Designing a minibinder against a YqiA/YcfP family hydrolase

The binder covers a surface of the YqiA/YcfP family alpha/beta fold hydrolase from Mammaliicoccus sciuri made of an exposed strand, the largely hydrophobic helices beside it, and a rim of charged residues. Every structure and every outcome described here is a computational prediction, not a measurement.

The target sequence is: MGWGVGREERHFLKDYSEIAQQVTQALQIESQNVVYCGSSAGGFMSMYLATLHKGTTAVVNNPQCYVDRYDKVNVEKLYNKIFPNRSRDYIKKQYALRLSITSLFRKQKYVPKIYYIQNRLCETDMTRHFDPFCSFLNKYEINSSNIKFILYNNKKLGHNPISREATVNFVNQVLEDKLVIAEF

The starting design, an 89-residue minibinder, is: MVEYKRKFEMDEGKLTLEYRIYEHNGGVIVELKMTMEDDDIKNEPFMFFRVPAEKADGVIFVLDDIIYKAFDDKGEKVEVEIVKVKDDE

Folding the sequences together gives this model.
Amino acid sequence: MGWGVGREERHFLKDYSEIAQQVTQALQIESQNVVYCGSSAGGFMSMYLATLHKGTTAVVNNPQCYVDRYDKVNVEKLYNKIFPNRSRDYIKKQYALRLSITSLFRKQKYVPKIYYIQNRLCETDMTRHFDPFCSFLNKYEINSSNIKFILYNNKKLGHNPISREATVNFVNQVLEDKLVIAEF
Amino acid sequence: MVEYKRKFEMDEGKLTLEYRIYEHNGGVIVELKMTMEDDDIKNEPFMFFRVPAEKADGVIFVLDDIIYKAFDDKGEKVEVEIVKVKDDE
């Protein structure tokens, strides 16, 4: 998983955002009709894209919020590939805005509309991402009124997302402004 | 429903774009999936948006033109795969 970090000289999430915004502009699609959707690393990327593309919505399921809080082995592999000649301290300081969604919110002074769908029974997600996410928003007094938290309890799923069918139905309800909150 | 897949090979990786276009409640939904692969690193966001039915003509052309221009400078090979999905969904 790459979280859209790209390369030291090239931020893939910025490239994705430029393409997505050009497409919606050419088709004359208003931002309120655009949803970025994903789980895990795709959830991080979706929130990032919605922050860069103002007025759009993110629908995320069990997302990471902080790249460096993922499995150490996978994070070291990523940093060695993307930042091959940099120390960990240099990476965290110089590239914090690529690695933390709440740091991006703070820098942009903007939080998009987010439907944050989280399995409460996934302890790793809760301790590494959900709890620190909420704590950061409180600590820096970031306005979270655009975020709707949808917490569910499903021991069998764990970190796994809800079904594709349920996800697509949820997104279509968001696009139609007919959202009815259901238990997952 | 029509499904299109585009591949762009670049020196630094492979970009795959998949988009599905289908009718929903008097409009057209476009799902755009952009995947960038570099060795064993994969980046997979989804994007959903709705297009009024009267603008559905030319959606594919607009997507192809913008995506091609976005990667034109990188000396990429462009391979186009068009997969038509049966109208049973």

The binder's fourth strand pairs with the target's strand through backbone hydrogen bonds, from binder Phe46 to target Cys37 and binder Phe48 to target Val35. Its helix lies against target Ile19, Val23 and Leu27. Each trial edits the binder and is compared with the running best, initially this design.

Trial 1 makes the edits Asp38→Ser/Lys55→Asp, and predicted binding is improved. On the binder's third strand, position 38 gives up salt bridges to target Arg7 and Lys81 and only grazes Met1. On the helix, position 55 loses its hydrogen bond to target Gln28. The gain may come from elsewhere: binder Asp11 takes over the pairing with target Arg7, and binder Leu15 settles against target Phe12 and Tyr16. Both edits enter the running best.

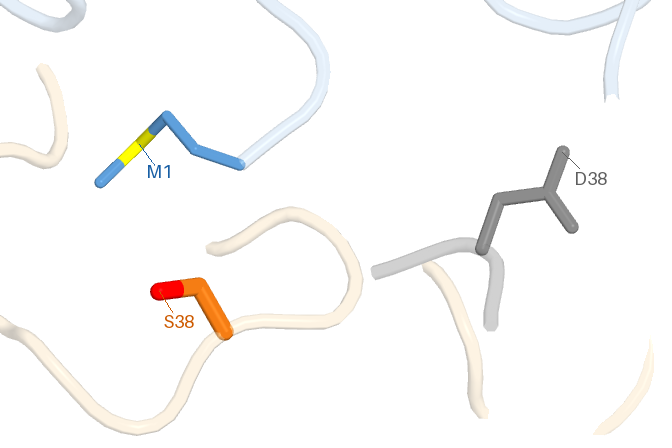
Asp38→Ser near target Met1, with the old binder overlaid on the new pose, the old side chain gray, the new one orange and target residues blue. Dashes in these pictures mark polar contacts in a single prediction; a bond that most other predictions lack is treated as absent in the text.

Trial 2 tries Asp40→Phe/Met47→Ile, and the modelled interface deteriorates. Binder Phe40, in a loop, finds target Asn74, Lys77 and Leu78. On the fourth strand, however, the long, flexible Met47 reaches target Ala20, Thr24, Val34 and Tyr36, while the branched isoleucine reaches only Tyr36. Binder Leu15 also loses its aromatic partners, so the cause is uncertain.

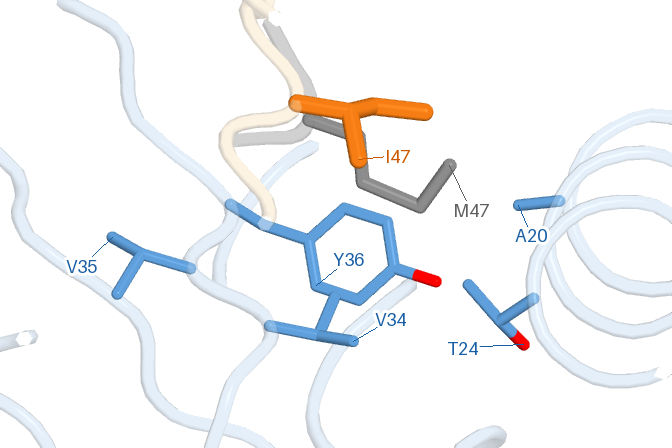
Met47→Ile with target Ala20, Thr24, Val34, Val35 and Tyr36.

In trial 3, Asn43→Val/Pro52→Lys/Asp55→Lys has a negative predicted effect. Neither new lysine holds a steady contact with the target. Binder Val43, on the fourth strand, touches target Ala41 and Met45, but the asparagine's backbone hydrogen bond to target Gly42 is gone. That loss, along with the broken salt bridge from binder Asp11 to target Arg7, may outweigh new salt bridges from binder Asp39 and Asp40.

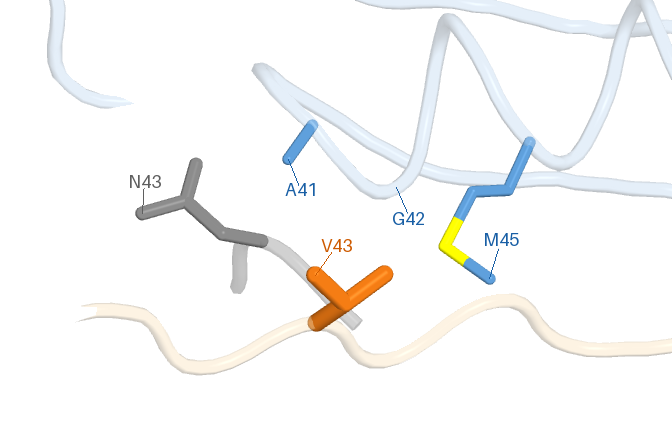
Asn43→Val with target Ala41, Gly42 and Met45, the old binder overlaid on the new pose.

Trial 4 introduces Leu15→Arg/Glu76→Pro, giving a design less likely to bind, by the model. Binder Arg15, on the second strand, pairs with target Asp15 but leaves Tyr16 and brings its positive charge close to Arg10. Binder Pro76 meanwhile cannot keep the glutamate's salt bridge to that same arginine. Both changes plausibly worsen the charge balance there.

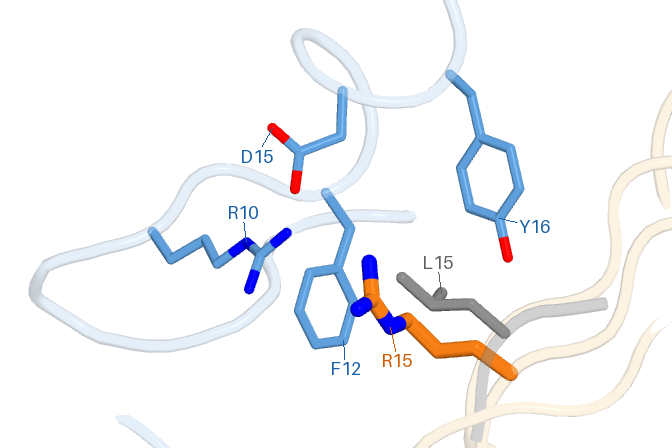
Leu15→Arg with target Arg10, Phe12, Asp15 and Tyr16.

With Glu12→Asp/Pro45→Asn in trial 5, predicted binding is essentially unchanged. Binder loop position 12 has no steady contact either way. On the fourth strand, binder Asn45 trades the proline's contact with target Leu49 for hydrogen bonds to Ser46 and the Cys37 backbone. Two backbone hydrogen bonds vanish elsewhere, perhaps cancelling the gain, and the edits are not kept.

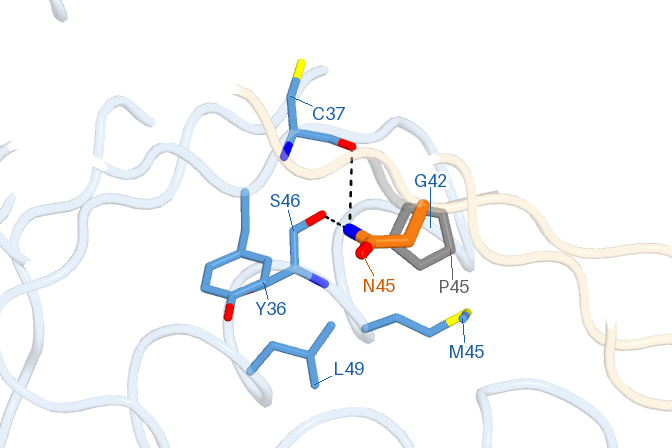
Pro45→Asn with target Cys37, Met45, Ser46 and Leu49.

Trial 6 combines Glu31→Asp/Lys42→Arg/Arg50→Lys, and predicted binding is sharply reduced, although every charge is preserved. Binder Asp31, on the third strand, is apparently too short to keep the salt bridge to target Arg164. Binder Arg42 finds no steady partner, while Lys50 still pairs with target Glu176. The missing bridge is a likely contributor, though binder His24 also leaves target Asn172.

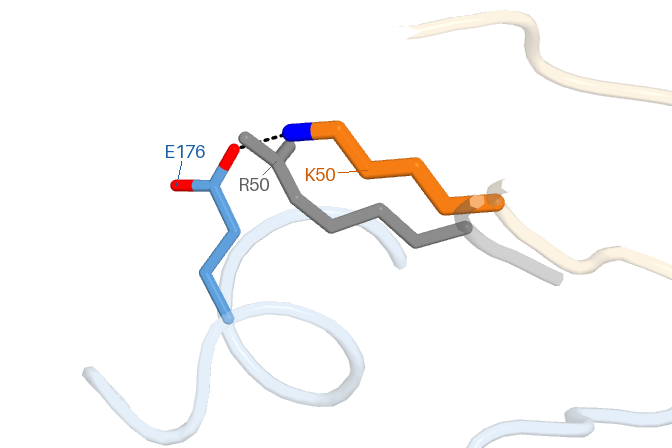
Arg50→Lys beside target Glu176.

Trial 7 tests His24→Lys/Pro45→Gln, and the modelled interface improves. Binder Lys24, on the second strand, stays against target Asn172 but lacks the histidine's hydrogen bond to Glu176. Binder Gln45 keeps the proline's contacts with target Met45 and Leu49 and adds a hydrogen bond to Ser46. A flexible amide seems suited to this partly polar spot, though neither edit is tested alone. Both are carried forward.

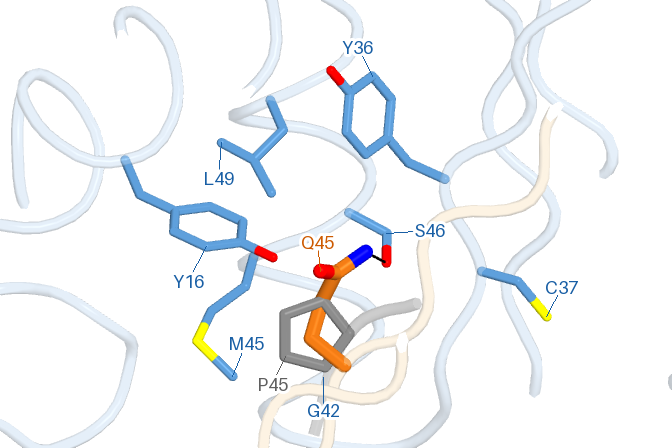
Pro45→Gln with target Met45, Ser46 and Leu49.

Trial 8, Lys42→Val/Met47→Leu, has about neutral predicted effect. Binder position 42 has no steady contact before or after. Binder Leu47 keeps target Tyr36 but loses Ala20 and Val34, much as isoleucine does, which suggests that the shorter reach alone does not explain trial 2. The running best stands.

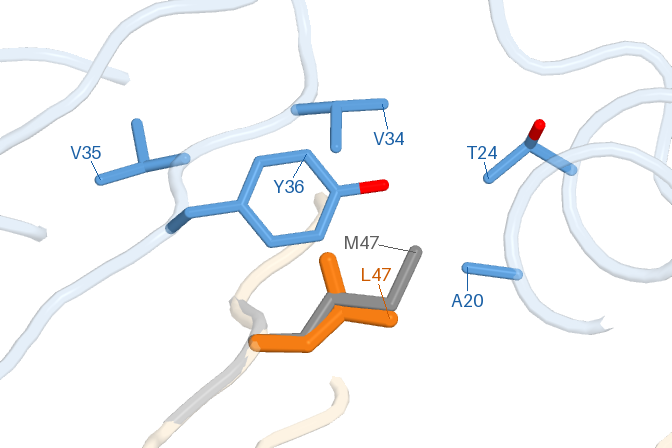
Met47→Leu with target Ala20, Val34 and Tyr36.

After Gly13→Ala/Asn43→His in trial 9, the design is about as likely to bind, by the model. Binder Ala13, on the second strand, sits more firmly against target Met1. Binder His43 exchanges target Met45 for Gly2 and Trp3 and, like asparagine, hydrogen-bonds to the Trp3 backbone. Preserving that polar role may be why little changes. Neither edit is kept.

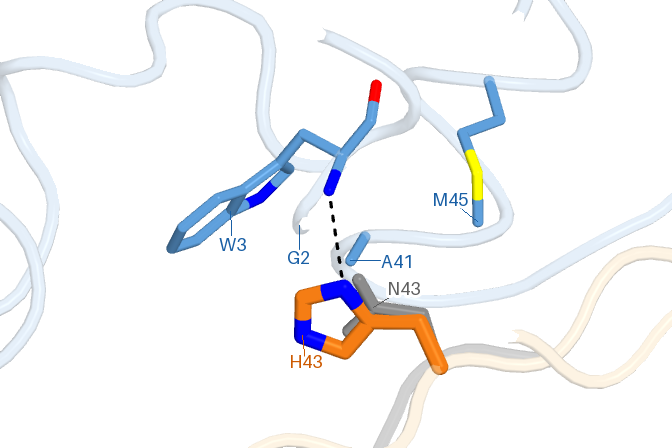
Asn43→His with target Gly2, Trp3, Ala41 and Met45.

Trial 10 applies Asn43→Val/Gln45→Asn/Leu63→Thr, and predicted binding is reduced. Binder Val43 has no polar side chain, and the bond to target Trp3 disappears. Binder Asn45 leaves target Leu49 but bonds to the Cys37 and Gly42 backbones. On the helix, Thr63 still meets target Val23, with less hydrophobic surface than leucine. Valine at 43 has now accompanied two setbacks, making it a suspect.

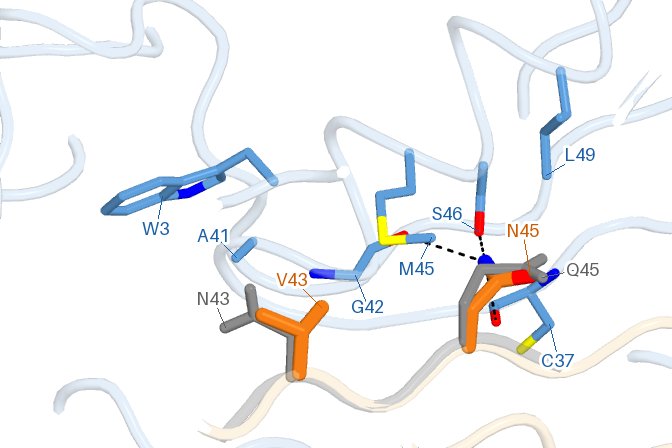
Gln45→Asn and Asn43→Val with target Trp3, Cys37, Ala41, Gly42, Met45 and Ser46.

For trial 11 the edits are Asp40→Tyr/Gln45→Tyr/Lys74→Asp, and the predicted effect is strongly negative. Binder Tyr40 replaces a salt bridge to target Lys77 with simple contact. Bulky Tyr45 touches only target Leu49 and loses the Ser46 hydrogen bond. On the binder's helix, Asp74 pairs with target Arg10 but forfeits the lysine's bridges to Asp15 and Glu18. These polar losses probably add up.

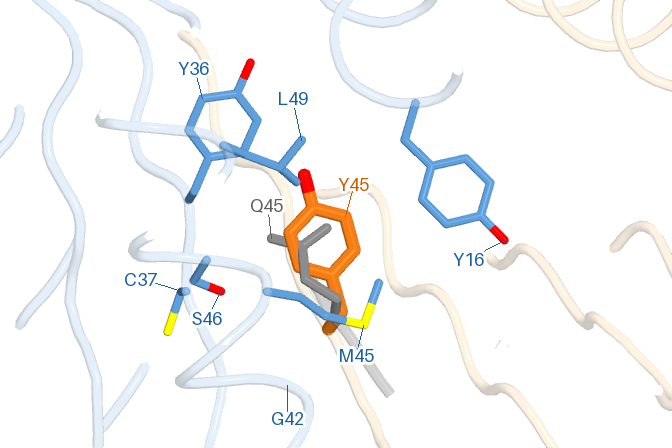
Gln45→Tyr with target Met45, Ser46 and Leu49.

Trial 12 brings Met36→Leu/Gln45→Asn/Ala70→Gly, and the design is more likely to bind, by the model. Binder Leu36, on the third strand, keeps target Met1 and Phe12 and lets go of Met45. Binder Asn45 bonds to target Ser46 and the Cys37 backbone. Gly70 nearly withdraws from target Ile19, perhaps letting the helix settle: binder Ile67 now meets target Ile19 and Val23, and binder Phe71 reaches target Phe12. Since Asn45 brings no evident gain in trials 5 and 10, it cannot simply take the credit. All three edits join the running best.

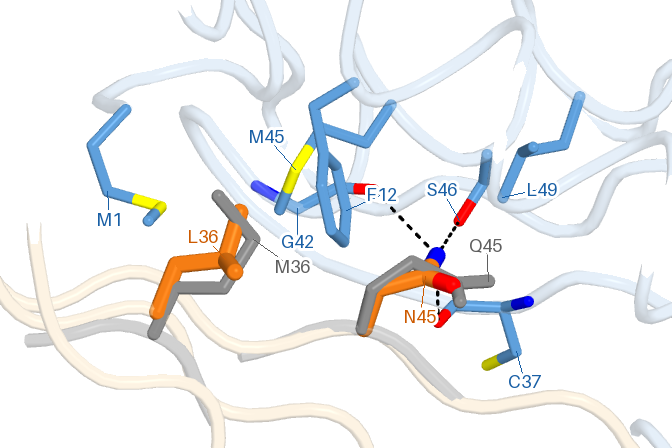
Gln45→Asn and Met36→Leu with target Met1, Phe12, Cys37, Met45 and Ser46.

In trial 13, Met47→Leu/Phe49→Ile/Arg50→Lys makes the modelled interface deteriorate markedly. All three lie on the binder's fourth strand. Leu47 again keeps only target Tyr36, and Ile49 keeps only target Ile29, where the phenylalanine also spans Leu27 and Val34. Lys50 retains the backbone bond to target Asn33. As Leu47 is tolerated in trial 8, suspicion falls on the lost ring, on Lys50, or on thinning two neighbouring hydrophobic contacts at once.

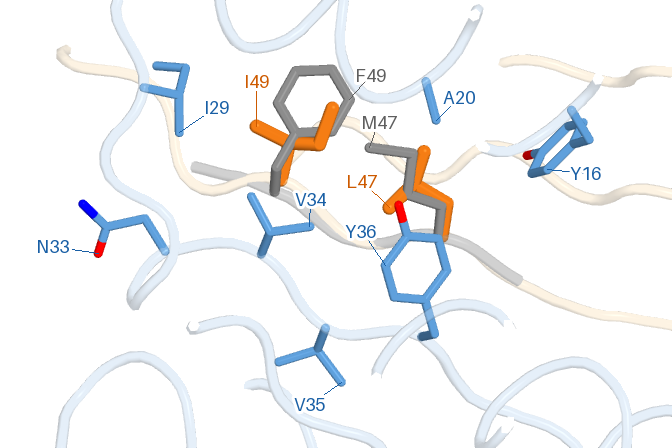
Met47→Leu and Phe49→Ile with target Ala20, Ile29, Val34 and Tyr36.

Trial 14 makes Lys24→Tyr/Glu44→Lys/Arg50→Glu, and predicted binding is greatly reduced. Binder Tyr24 still rests on target Asn172, and position 44 only brushes the target either way. Binder Glu50 loses the backbone bond to target Asn33, possibly fraying the strand pairing, and binder Glu12 parts from target Arg7. Because lysine at 50 keeps its contacts yet also appears in large setbacks, the contacts leave the role of Arg50 unexplained.

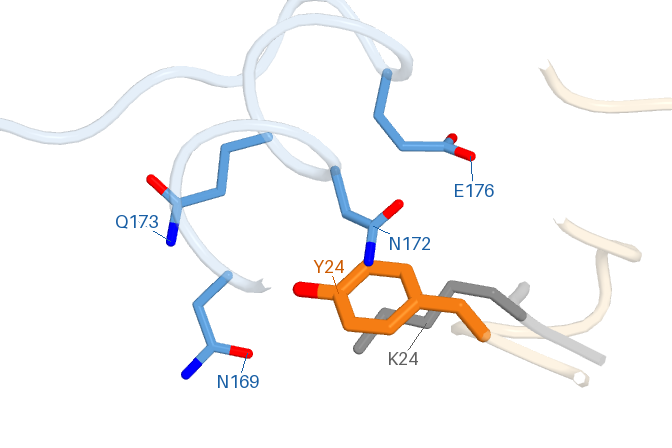
Lys24→Tyr with target Asn169, Asn172, Gln173 and Glu176.

Trial 15 tries Leu15→Ile/Ile41→Gly, with a negative predicted effect. Binder Ile15 still touches target Phe12, and Gly41 loses only glancing contacts with target Gly2 and Trp3. Glycine may loosen the start of the fourth strand, which would fit the loss of the bond from binder Asn43 to target Trp3. Binder Asp11 also releases target Arg7.

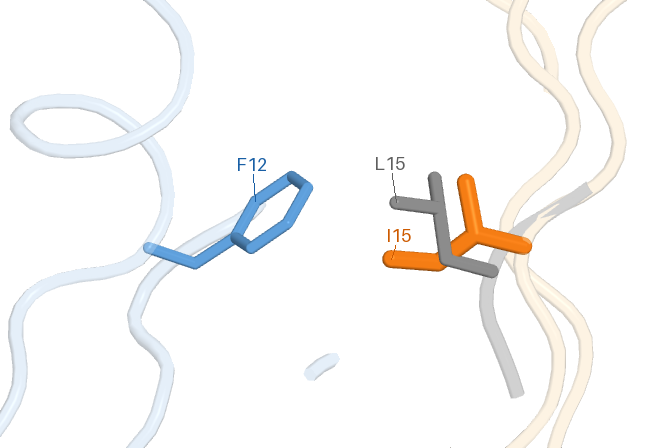
Leu15→Ile beside target Phe12.

With Asp39→Ser/Asn45→His/Val62→Ala in trial 16, the design is far less likely to bind, by the model. Binder Ser39 loses the loop's salt bridge to target Lys81. Binder His45 touches more of the target and still bonds to Ser46, but not to the Cys37 backbone. Ala62 offers target Leu27 a smaller side chain. Binder Met10 and Glu12 also lose contacts, so the damage may be spread widely.

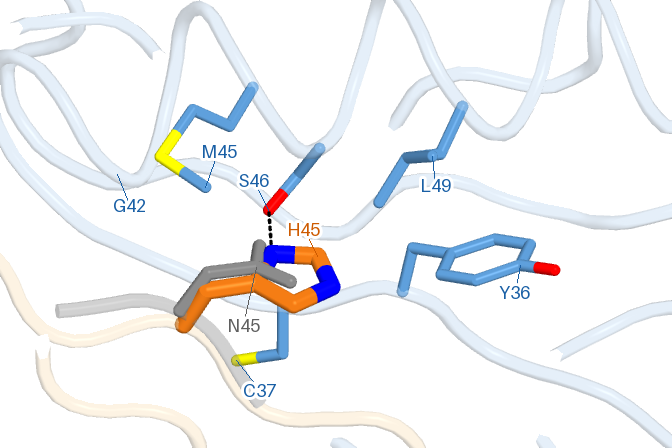
Asn45→His with target Tyr36, Cys37, Met45, Ser46 and Leu49.

The overall best is the design from trial 12, carrying His24→Lys/Met36→Leu/Asp38→Ser/Pro45→Asn/Lys55→Asp/Ala70→Gly. Its predicted binding is much improved over the start, and its interface is modelled with confidence.

Its sequence is: MVEYKRKFEMDEGKLTLEYRIYEKNGGVIVELKMTLESDDIKNENFMFFRVPAEDADGVIFVLDDIIYKGFDDKGEKVEVEIVKVKDDE

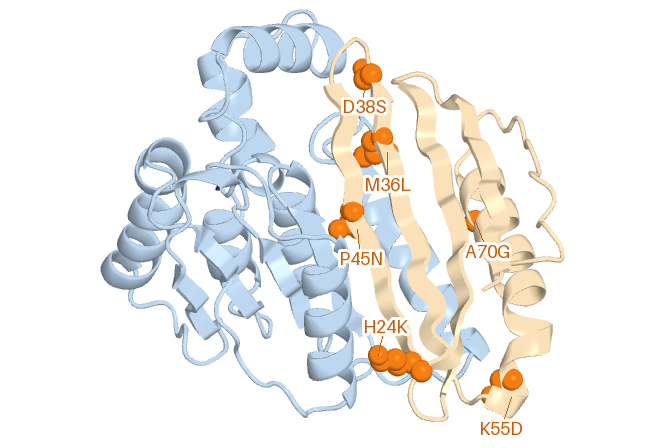
The whole final complex, with the target pale blue, the binder pale orange and side chains that differ from the start as orange spheres.

The predictions favor a binder that pairs with the target's strand through positions 46, 48 and 50 and covers the adjoining hydrophobic surface. That means phenylalanine at binder positions 46, 48 and 49, methionine or perhaps leucine at 47, and nonpolar side chains at 62, 63, 66, 67 and 71 against target Ile19, Val23 and Leu27. Binder Leu15, Met34 and Leu36 cover target Phe12. Position 43 appears to want a hydrogen-bonding side chain, asparagine or histidine, and position 45 an amide directed at target Ser46.

At the rim, the predictions favor matched charges: binder Asp11 and Glu12 for target Arg7, Glu31 for target Arg164, Asp39 and Asp40 for target Lys81 and Lys77, Glu76 for target Arg10, and Lys74 for target Asp15 and Glu18. Although the edits are only tested in combination, the model argues for avoiding aromatic rings at binder positions 40 and 45, valine at 43, glycine at 41, a shorter acid at 31, and replacement of Leu15, Phe49 or Arg50.